The starting design is a 124-residue nanobody directed at a DUF6894 domain-containing protein from Bradyrhizobium.

Target sequence: MGMPRYFFDLHDDLGLTIDDAGEDLPNLAAARGAALRALAEAIRTKSEIRAEMGPMSVIVRTQIARVLTVSASIEISMTS

Starting nanobody: QVQLVETGGGLVQPGGSLRLSCTASGFTFKYFTMNWVRQAPGKGLEWLSLIRYNGDSTSYADSVKGRFTISRDNAKNTLYLQMNSLQPDDTAVYFCARIGFSRVNRRYVLKYHWGQGTQVTVSS

The predicted pose of the binder on its target:
């Protein structure tokens, strides 16, 4: 059988990034793992440019529905 | 391909006003936070303002807060900057900018896009 196709949209303070290509993955647990890895990579990329680290979310959807969202919120506090 | 075209610059006397426009194409404008930046002669780029992609919130650099107002019209794919109380120090080339992620090969890649800019000259 063919694997389901999942799409990984990124929502952050810079905008909403739509995934038009998607990725075939065997199940929702695999999609959750892919979403977490994608979120971590986006955080790493923003840290390299010293951008503000506001809330970030990867919204996982199929062709017809959102199926899960992974989110991160990072606060940087200066210690005196 | 992403295109940003700034218009509305010109020569104005101190205390005057100008409204800049930036027409966007090649991407879904309403999904991106948009920025204005400027470059004065012999200086580096100075960030001025942003408006978030849902139109709900804005931020301003201290140097322009209270004098400049950013706005957008998503139906027209256009970003605006209303500039009031202009002074000679505001003389610069003004650029609109898209700074945001694109999805490329299963990765999120940060992209920067600017237009050609529009010259604003504040002089008596």
């Amino acid at each position: 059988m063919g694997m389901p196709r999942y799409f990984f949209d990124l929502h952050d303070d810079l905008g909403l990034t739509i995934d038009d290509a998607g990725e075939d993955l065997p199940n929702l647990a695999a999609a959750r793992g892919a979403a977490l890895r994608a979120l971590a990579e986006a955080i790493r990329t923003k840290s390299e440019i010293r951008a503000e680290m506001g809330p970030m979310s990867v919204i996982v959807r199929t062709q017809i529905a959102r199926v899960l969202t992974v989110s991160a919120s990072i606060e940087i506090s200066m210690t005196s | 391909q992403v295109q940003l075209v700034e218009t509305g610059g010109g020569l104005v006397q101190p205390g005057g006003s100008l409204r800049l426009s930036c027409t966007a194409s090649g991407f879904t404008f309403k999904y991106f936070t948009m920025n204005w930046v400027r470059q004065a002669p012999g200086k580096g780029l100075e960030w001025l303002s942003l408006i978030r992609y849902n139109g709900d919130s804005t931020s301003y650099a201290d140097s322009v807060k209270g004098r400049f107002t950013i706005s957008r019209d998503n139906a027209k794919n256009t970003l605006y900057l209303q500039m009031n109380s202009l002074q000679p120090d505001d003389t610069a080339v003004y650029f609109c900018a898209r700074i945001g992620f694109s999805r490329v090969n299963r990765r999120y890649v940060l992209k920067y896009h600017w237009g050609q800019g529009t010259q604003v000259t504040v002089s008596s």

Residues are numbered sequentially along each chain, not by an antibody scheme. All structures and binding effects here are computed predictions, not experimental measurements.

The nanobody's first two binding loops, CDR1 and CDR2, lie against the target from His11 to Ile18. In CDR3, Phe101 and Tyr108 reach both strand and helix residues of the target, while Arg103 and Arg106 pair with acidic loop residues. Each step alters the parent sequence, meaning the best design so far.

## Step 1: Tyr108 to Phe

Binder Tyr108 hydrogen-bonds to the backbone of target Phe8 and touches Leu10, Thr17, Ala38 and Ala42. Would you expect Phe here to help the binder engage?

No, predicted engagement seems unaffected, and the parent sequence stays. Phe keeps those four contacts and rests against target Phe8 and Asp9, while binder Phe101 gains target Met56. The hydroxyl appears dispensable.

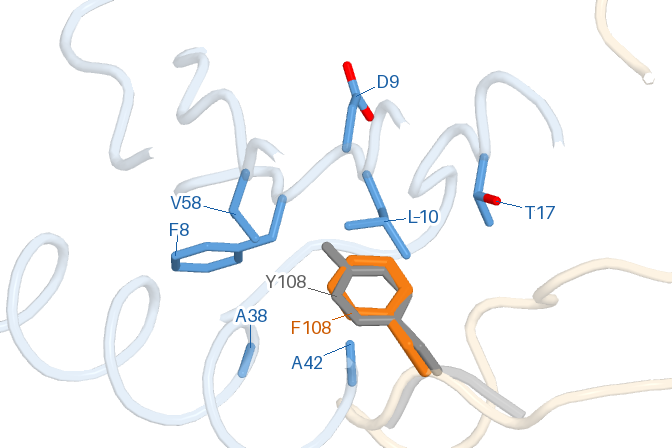
Tyr108 (gray) to Phe (orange), with target residues in blue, including Phe8, Leu10 and Ala38. Each close-up shows one of several predicted models, with close polar atoms joined by dashes; the description keeps to bonds found in a majority of the models.

## Step 2: Arg103 to Trp

Binder Arg103 forms a salt bridge with target Asp19. Is binding lower or higher after a change to Trp?

Lower, the model predicts. Trp hydrogen-bonds to target Asp19 and touches Phe8 and Ala38. Binder Leu110 gains target Thr45, while binder Phe101 loses target Asp12. The added packing probably cannot replace the charge pair.

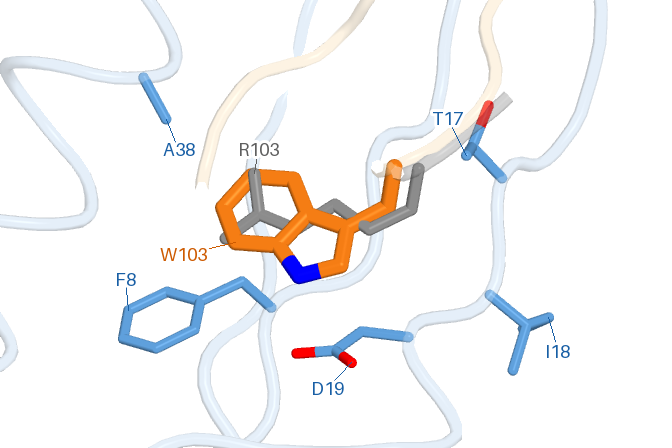
Arg103 to Trp, near target Phe8, Asp19 and Ala38.

## Step 3: Tyr31 to Asn and Arg103 to Ser

Binder Tyr31 lies against target Leu16 and Ile18, sharing a backbone hydrogen bond with Leu16, and binder Arg103 pairs with target Asp19. If Asn31 and Ser103 were the only differences from the parent sequence, would binding remain the same?

No, it is predicted to fall sharply. The binder cannot be placed reliably. Lost packing and lost charge could both contribute, and this step cannot separate them.

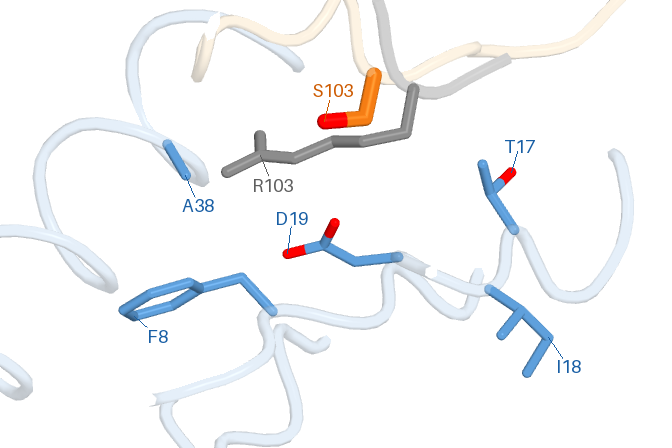
Arg103 to Ser, near target Phe8, Ile18 and Asp19.

## Step 4: Tyr53 to Pro

Binder Tyr53 hydrogen-bonds to target His11 and touches Gly15 and Leu16. Is Pro tolerated without loss of affinity?

No, predicted affinity drops. Pro makes no lasting contact, and the binder shifts: its Tyr31 leaves target Leu16 and Ile18, its Trp47 meets target Ala51 and Glu52, and its Ser59 hydrogen-bonds to that glutamate. Losing the aromatic ring or constraining the backbone may unseat the loops.

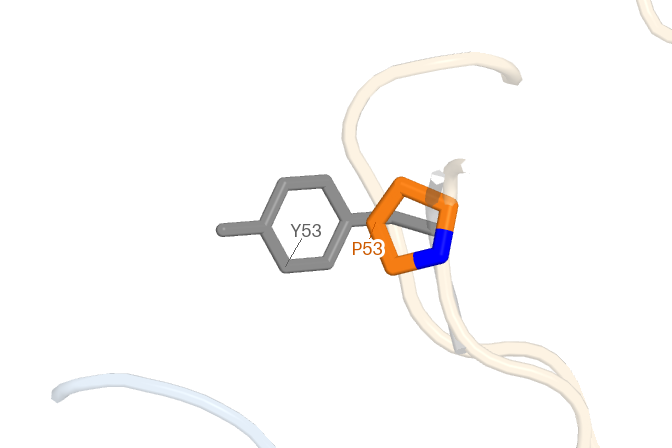
Tyr53 to Pro, with the old binder laid onto the new pose and no target residue near enough to draw.

## Step 5: Ser102 to Glu

Binder Ser102 only grazes target Thr17. Should you worry that Glu might wreck binding?

No, it is expected to enhance binding, and Glu102 joins the parent sequence. Glu also just brushes target Thr17, so the contacts do not explain the gain.

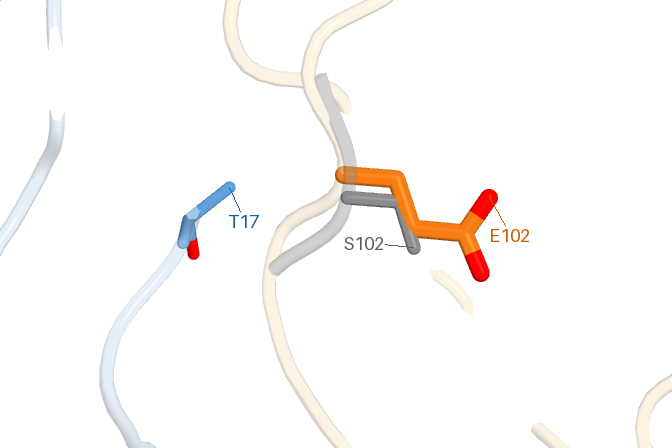
Ser102 to Glu, beside target Thr17.

## Step 6: Tyr112 to Arg

Binder Tyr112 makes glancing contact with target Ile49. Would you expect Arg to help engagement?

No, modelled engagement is about the same, so Tyr stays. Arg is equally marginal against target Ile49, suggesting that neither side chain contributes much.

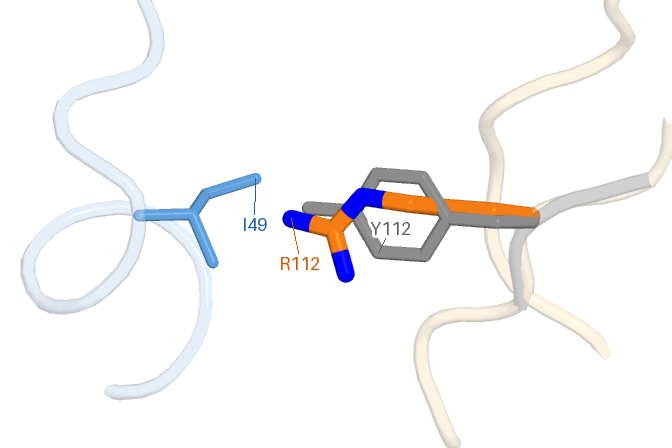
Tyr112 to Arg, beside target Ile49.

## Step 7: Arg103 to Asn

Binder Arg103 still pairs with target Asp19. Is binding lower or higher with Asn in its place?

Far lower, by prediction, and no dependable pose emerges. Asn is short and neutral, so the result supports a need for arginine's charge and reach.

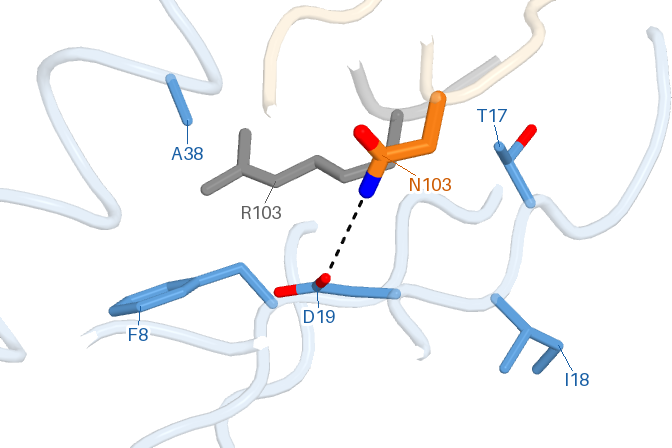
Arg103 to Asn, near target Phe8, Thr17 and Asp19.

## Step 8: Asn54 to Asp and Tyr108 to Phe

Binder Asn54 has no regular target partner. Binder Tyr108 bonds to the backbone of target Phe8 and touches Leu10, Thr17, Ala38, Ala42 and Val58. If Asp54 and Phe108 were the only differences, would binding remain the same?

No, it is predicted to increase, and both changes are carried forward. Asp54 makes no stable contact. Phe108 gives up the hydrogen bond and target Ala42 and Val58, but packs against Phe8 and Asp9. Binder Arg52 now meets target Asp13, and binder Phe101 meets target Met56. Phe108 alone is neutral in step 1, which hints at Asp54 or the combination, but Asp54 is not tested alone.

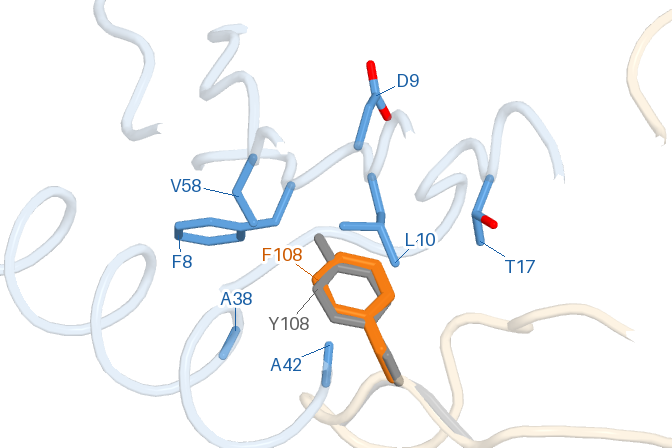
Tyr108 to Phe, among target Phe8, Asp9, Leu10 and Ala38.

## Step 9: Arg103 to Leu and Phe108 to Leu

Binder Arg103 touches target Phe8 and pairs with Asp19, while binder Phe108 contacts target Phe8, Asp9, Leu10, Thr17 and Ala38. Are two leucines tolerated without loss of affinity?

No, computed affinity falls steeply. Leu103 touches target Asp19 without a salt bridge, and Leu108 keeps only target Leu10 and Ala38. Binder Arg106 moves from target Glu23 to pair with Asp19, and binder Tyr53 and Phe101 lose some packing. The missing charge and the missing ring may both matter.

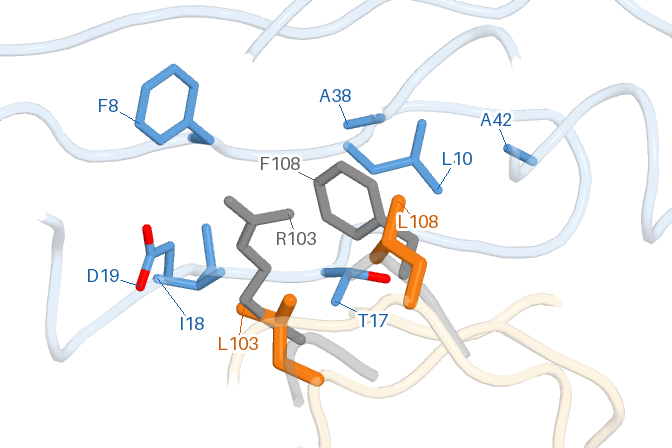
Arg103 to Leu and Phe108 to Leu, near target Phe8, Leu10, Asp19 and Ala38.

## Step 10: Phe101 to Trp

Binder Phe101 nestles among target Leu10, Asp12, Leu14, Thr17, Ala42, Thr45, Lys46 and Met56, with its backbone bonded to Thr17. Is there reason to fear that Trp will ruin binding?

No, predicted binding is essentially unchanged, and Phe stays. Trp keeps nearly the same neighbours and hydrogen-bonds to target Asp12. The site seems to accept a larger ring without rewarding it.

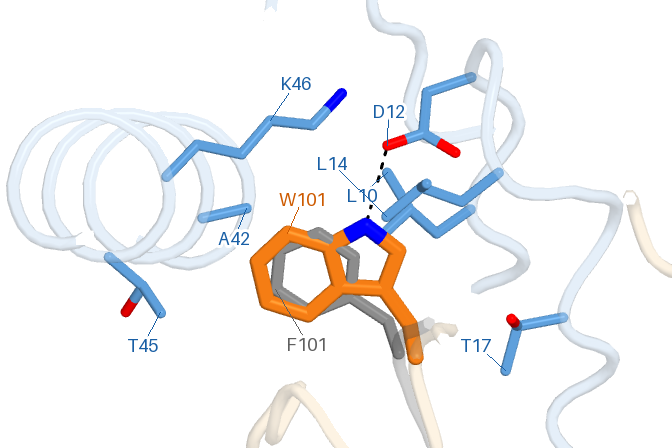
Phe101 to Trp, among target Leu10, Asp12, Leu14 and Lys46.

## Step 11: Tyr53 to Lys

Binder Tyr53 now bonds to the backbone of target Asp12 and lies along Asp13 through Leu16. Would you expect Lys to help engagement?

No, it is predicted to hinder engagement badly, leaving the binder's position uncertain. Despite the nearby acids, a flexible positive chain seems a poor substitute for a flat ring with a hydroxyl.

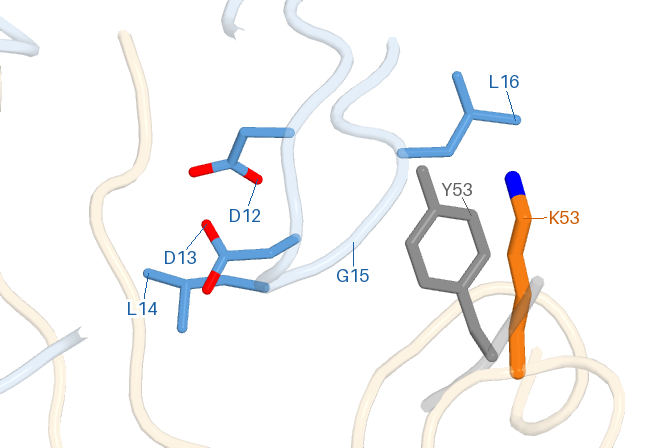
Tyr53 to Lys, with the variant laid onto the earlier pose beside target Asp12 through Leu16.

## Step 12: Phe101 to Ser

Binder Phe101 spans target Leu10, Leu14 and the helix around Ala42. Is binding lower or higher after a change to Ser?

Much lower in the model, which finds no convincing pose. Since Trp is tolerated, small, polar Ser probably lacks the nonpolar bulk this site needs.

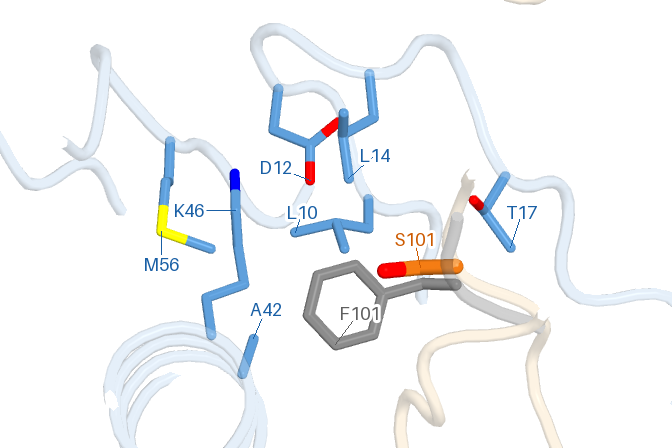
Phe101 to Ser, among target Leu10, Leu14, Ala42 and Met56.

## Step 13: Arg106 to Lys

Binder Arg106 forms a salt bridge with target Glu23. If Lys were the only difference, would binding remain the same?

Yes, it is expected to stay about level, and Arg is retained. Lys touches target Glu23 without the salt bridge, so that bond appears optional, at least while the positive charge remains.

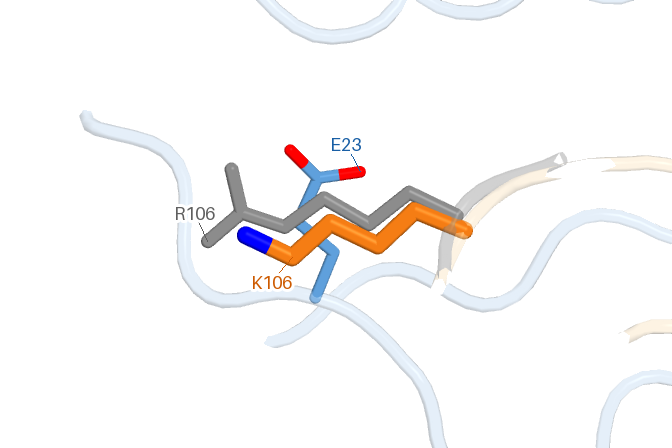
Arg106 to Lys, beside target Glu23.

## Step 14: Tyr31 to Met and Phe101 to Val

Binder Tyr31 covers target Leu16 and Ile18, and binder Phe101 sits between the target's strands and helix. Are Met31 and Val101 tolerated together without loss of affinity?

No, the predicted loss is large, and no trustworthy pose remains. Val may underfill its site, as Ser seems to, but Met31 could share the blame.

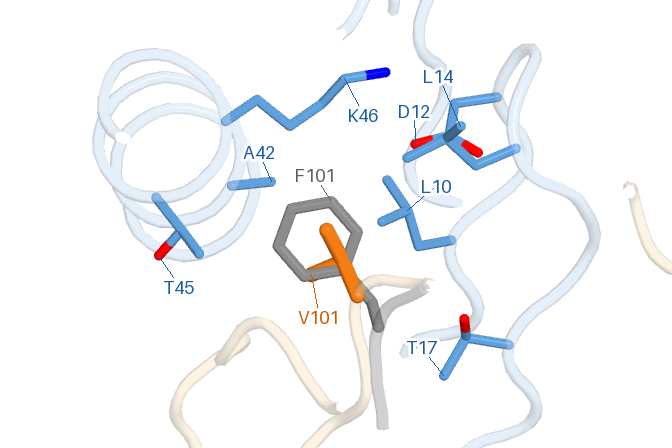
Phe101 to Val, among target Leu10, Leu14, Ala42 and Thr45.

## Step 15: Arg52 to Asn

Binder Arg52 rests against target Asp13. Should you worry that Asn might wreck binding?

Yes, binding is predicted to worsen greatly. Asn holds no steady contact, binder Tyr53 loses its bond to target Asp12 and its contact with Leu14, and binder Arg107 comes near the like-charged target Arg44. Arg52 may help seat CDR2 on the acidic target loop.

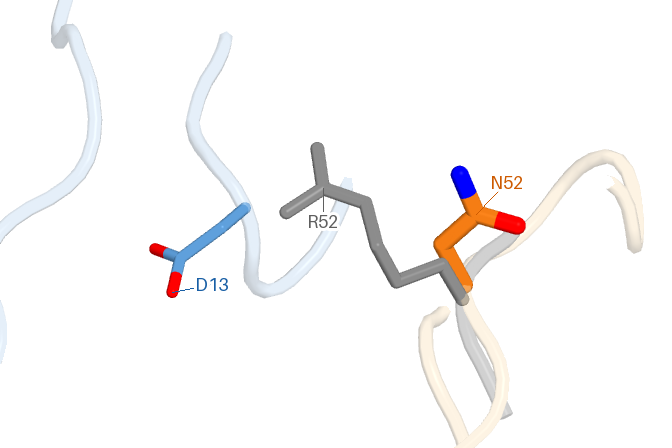
Arg52 to Asn, beside target Asp13.

## Step 16: Lys30 to Ser

Binder Lys30 has no persistent contact with the target. Would you expect Ser to help engagement?

Yes, it is predicted to help, and Ser30 is kept. Ser makes no lasting contact either, and binder Phe101 loses target Met56, so the contacts leave this gain unexplained.

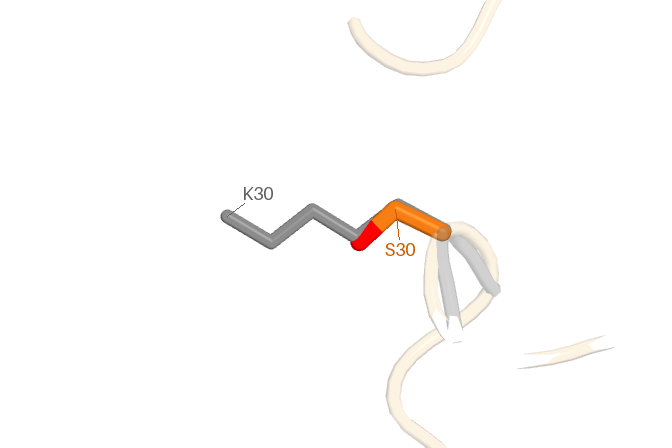
Lys30 to Ser, with no target residue close enough to draw.

## What the predictions favor

The best design in the series carries Lys30 to Ser, Asn54 to Asp, Ser102 to Glu and Tyr108 to Phe. It is predicted to bind far better than the start, with a confidently modelled interface.

Final nanobody: QVQLVETGGGLVQPGGSLRLSCTASGFTFSYFTMNWVRQAPGKGLEWLSLIRYDGDSTSYADSVKGRFTISRDNAKNTLYLQMNSLQPDDTAVYFCARIGFERVNRRFVLKYHWGQGTQVTVSS

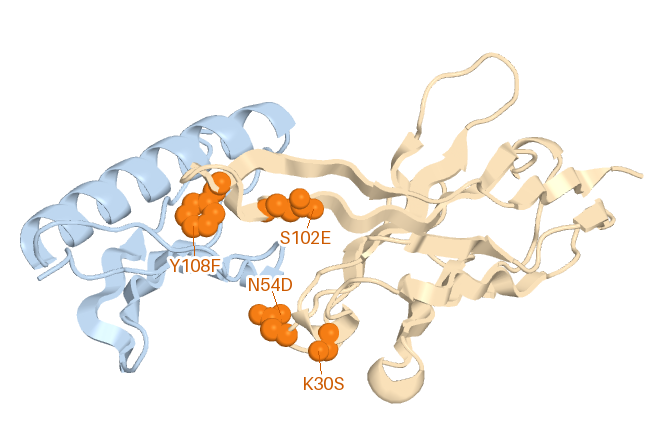
The final complex, with the target pale blue, the binder pale orange and side chains that differ from the start as orange spheres.

In CDR3, the predictions favor aromatic rings against the target's strands and helix: Phe or Trp at 101, and Phe or Tyr at 108. They favor Arg at binder position 103, opposite target Asp19. In CDR2, they favor long, positive Arg52 and aromatic Tyr53 along the target loop around Asp13. Binder Tyr31 and Thr33 add hydrogen bonds to the target backbone, though neither is tested alone.

At the binder's margins, Ser30 and Glu102 are favored for reasons the contacts do not reveal, and Asp54 is favored in company with Phe108. Lys106 and Arg112 are tolerated without benefit.

The predictions argue against neutral residues at binder position 103, Ser at 101, Pro or Lys at 53, and Asn at 52. Val101, Leu108 and Asn or Met at 31 also warrant caution, although each appears only alongside another change.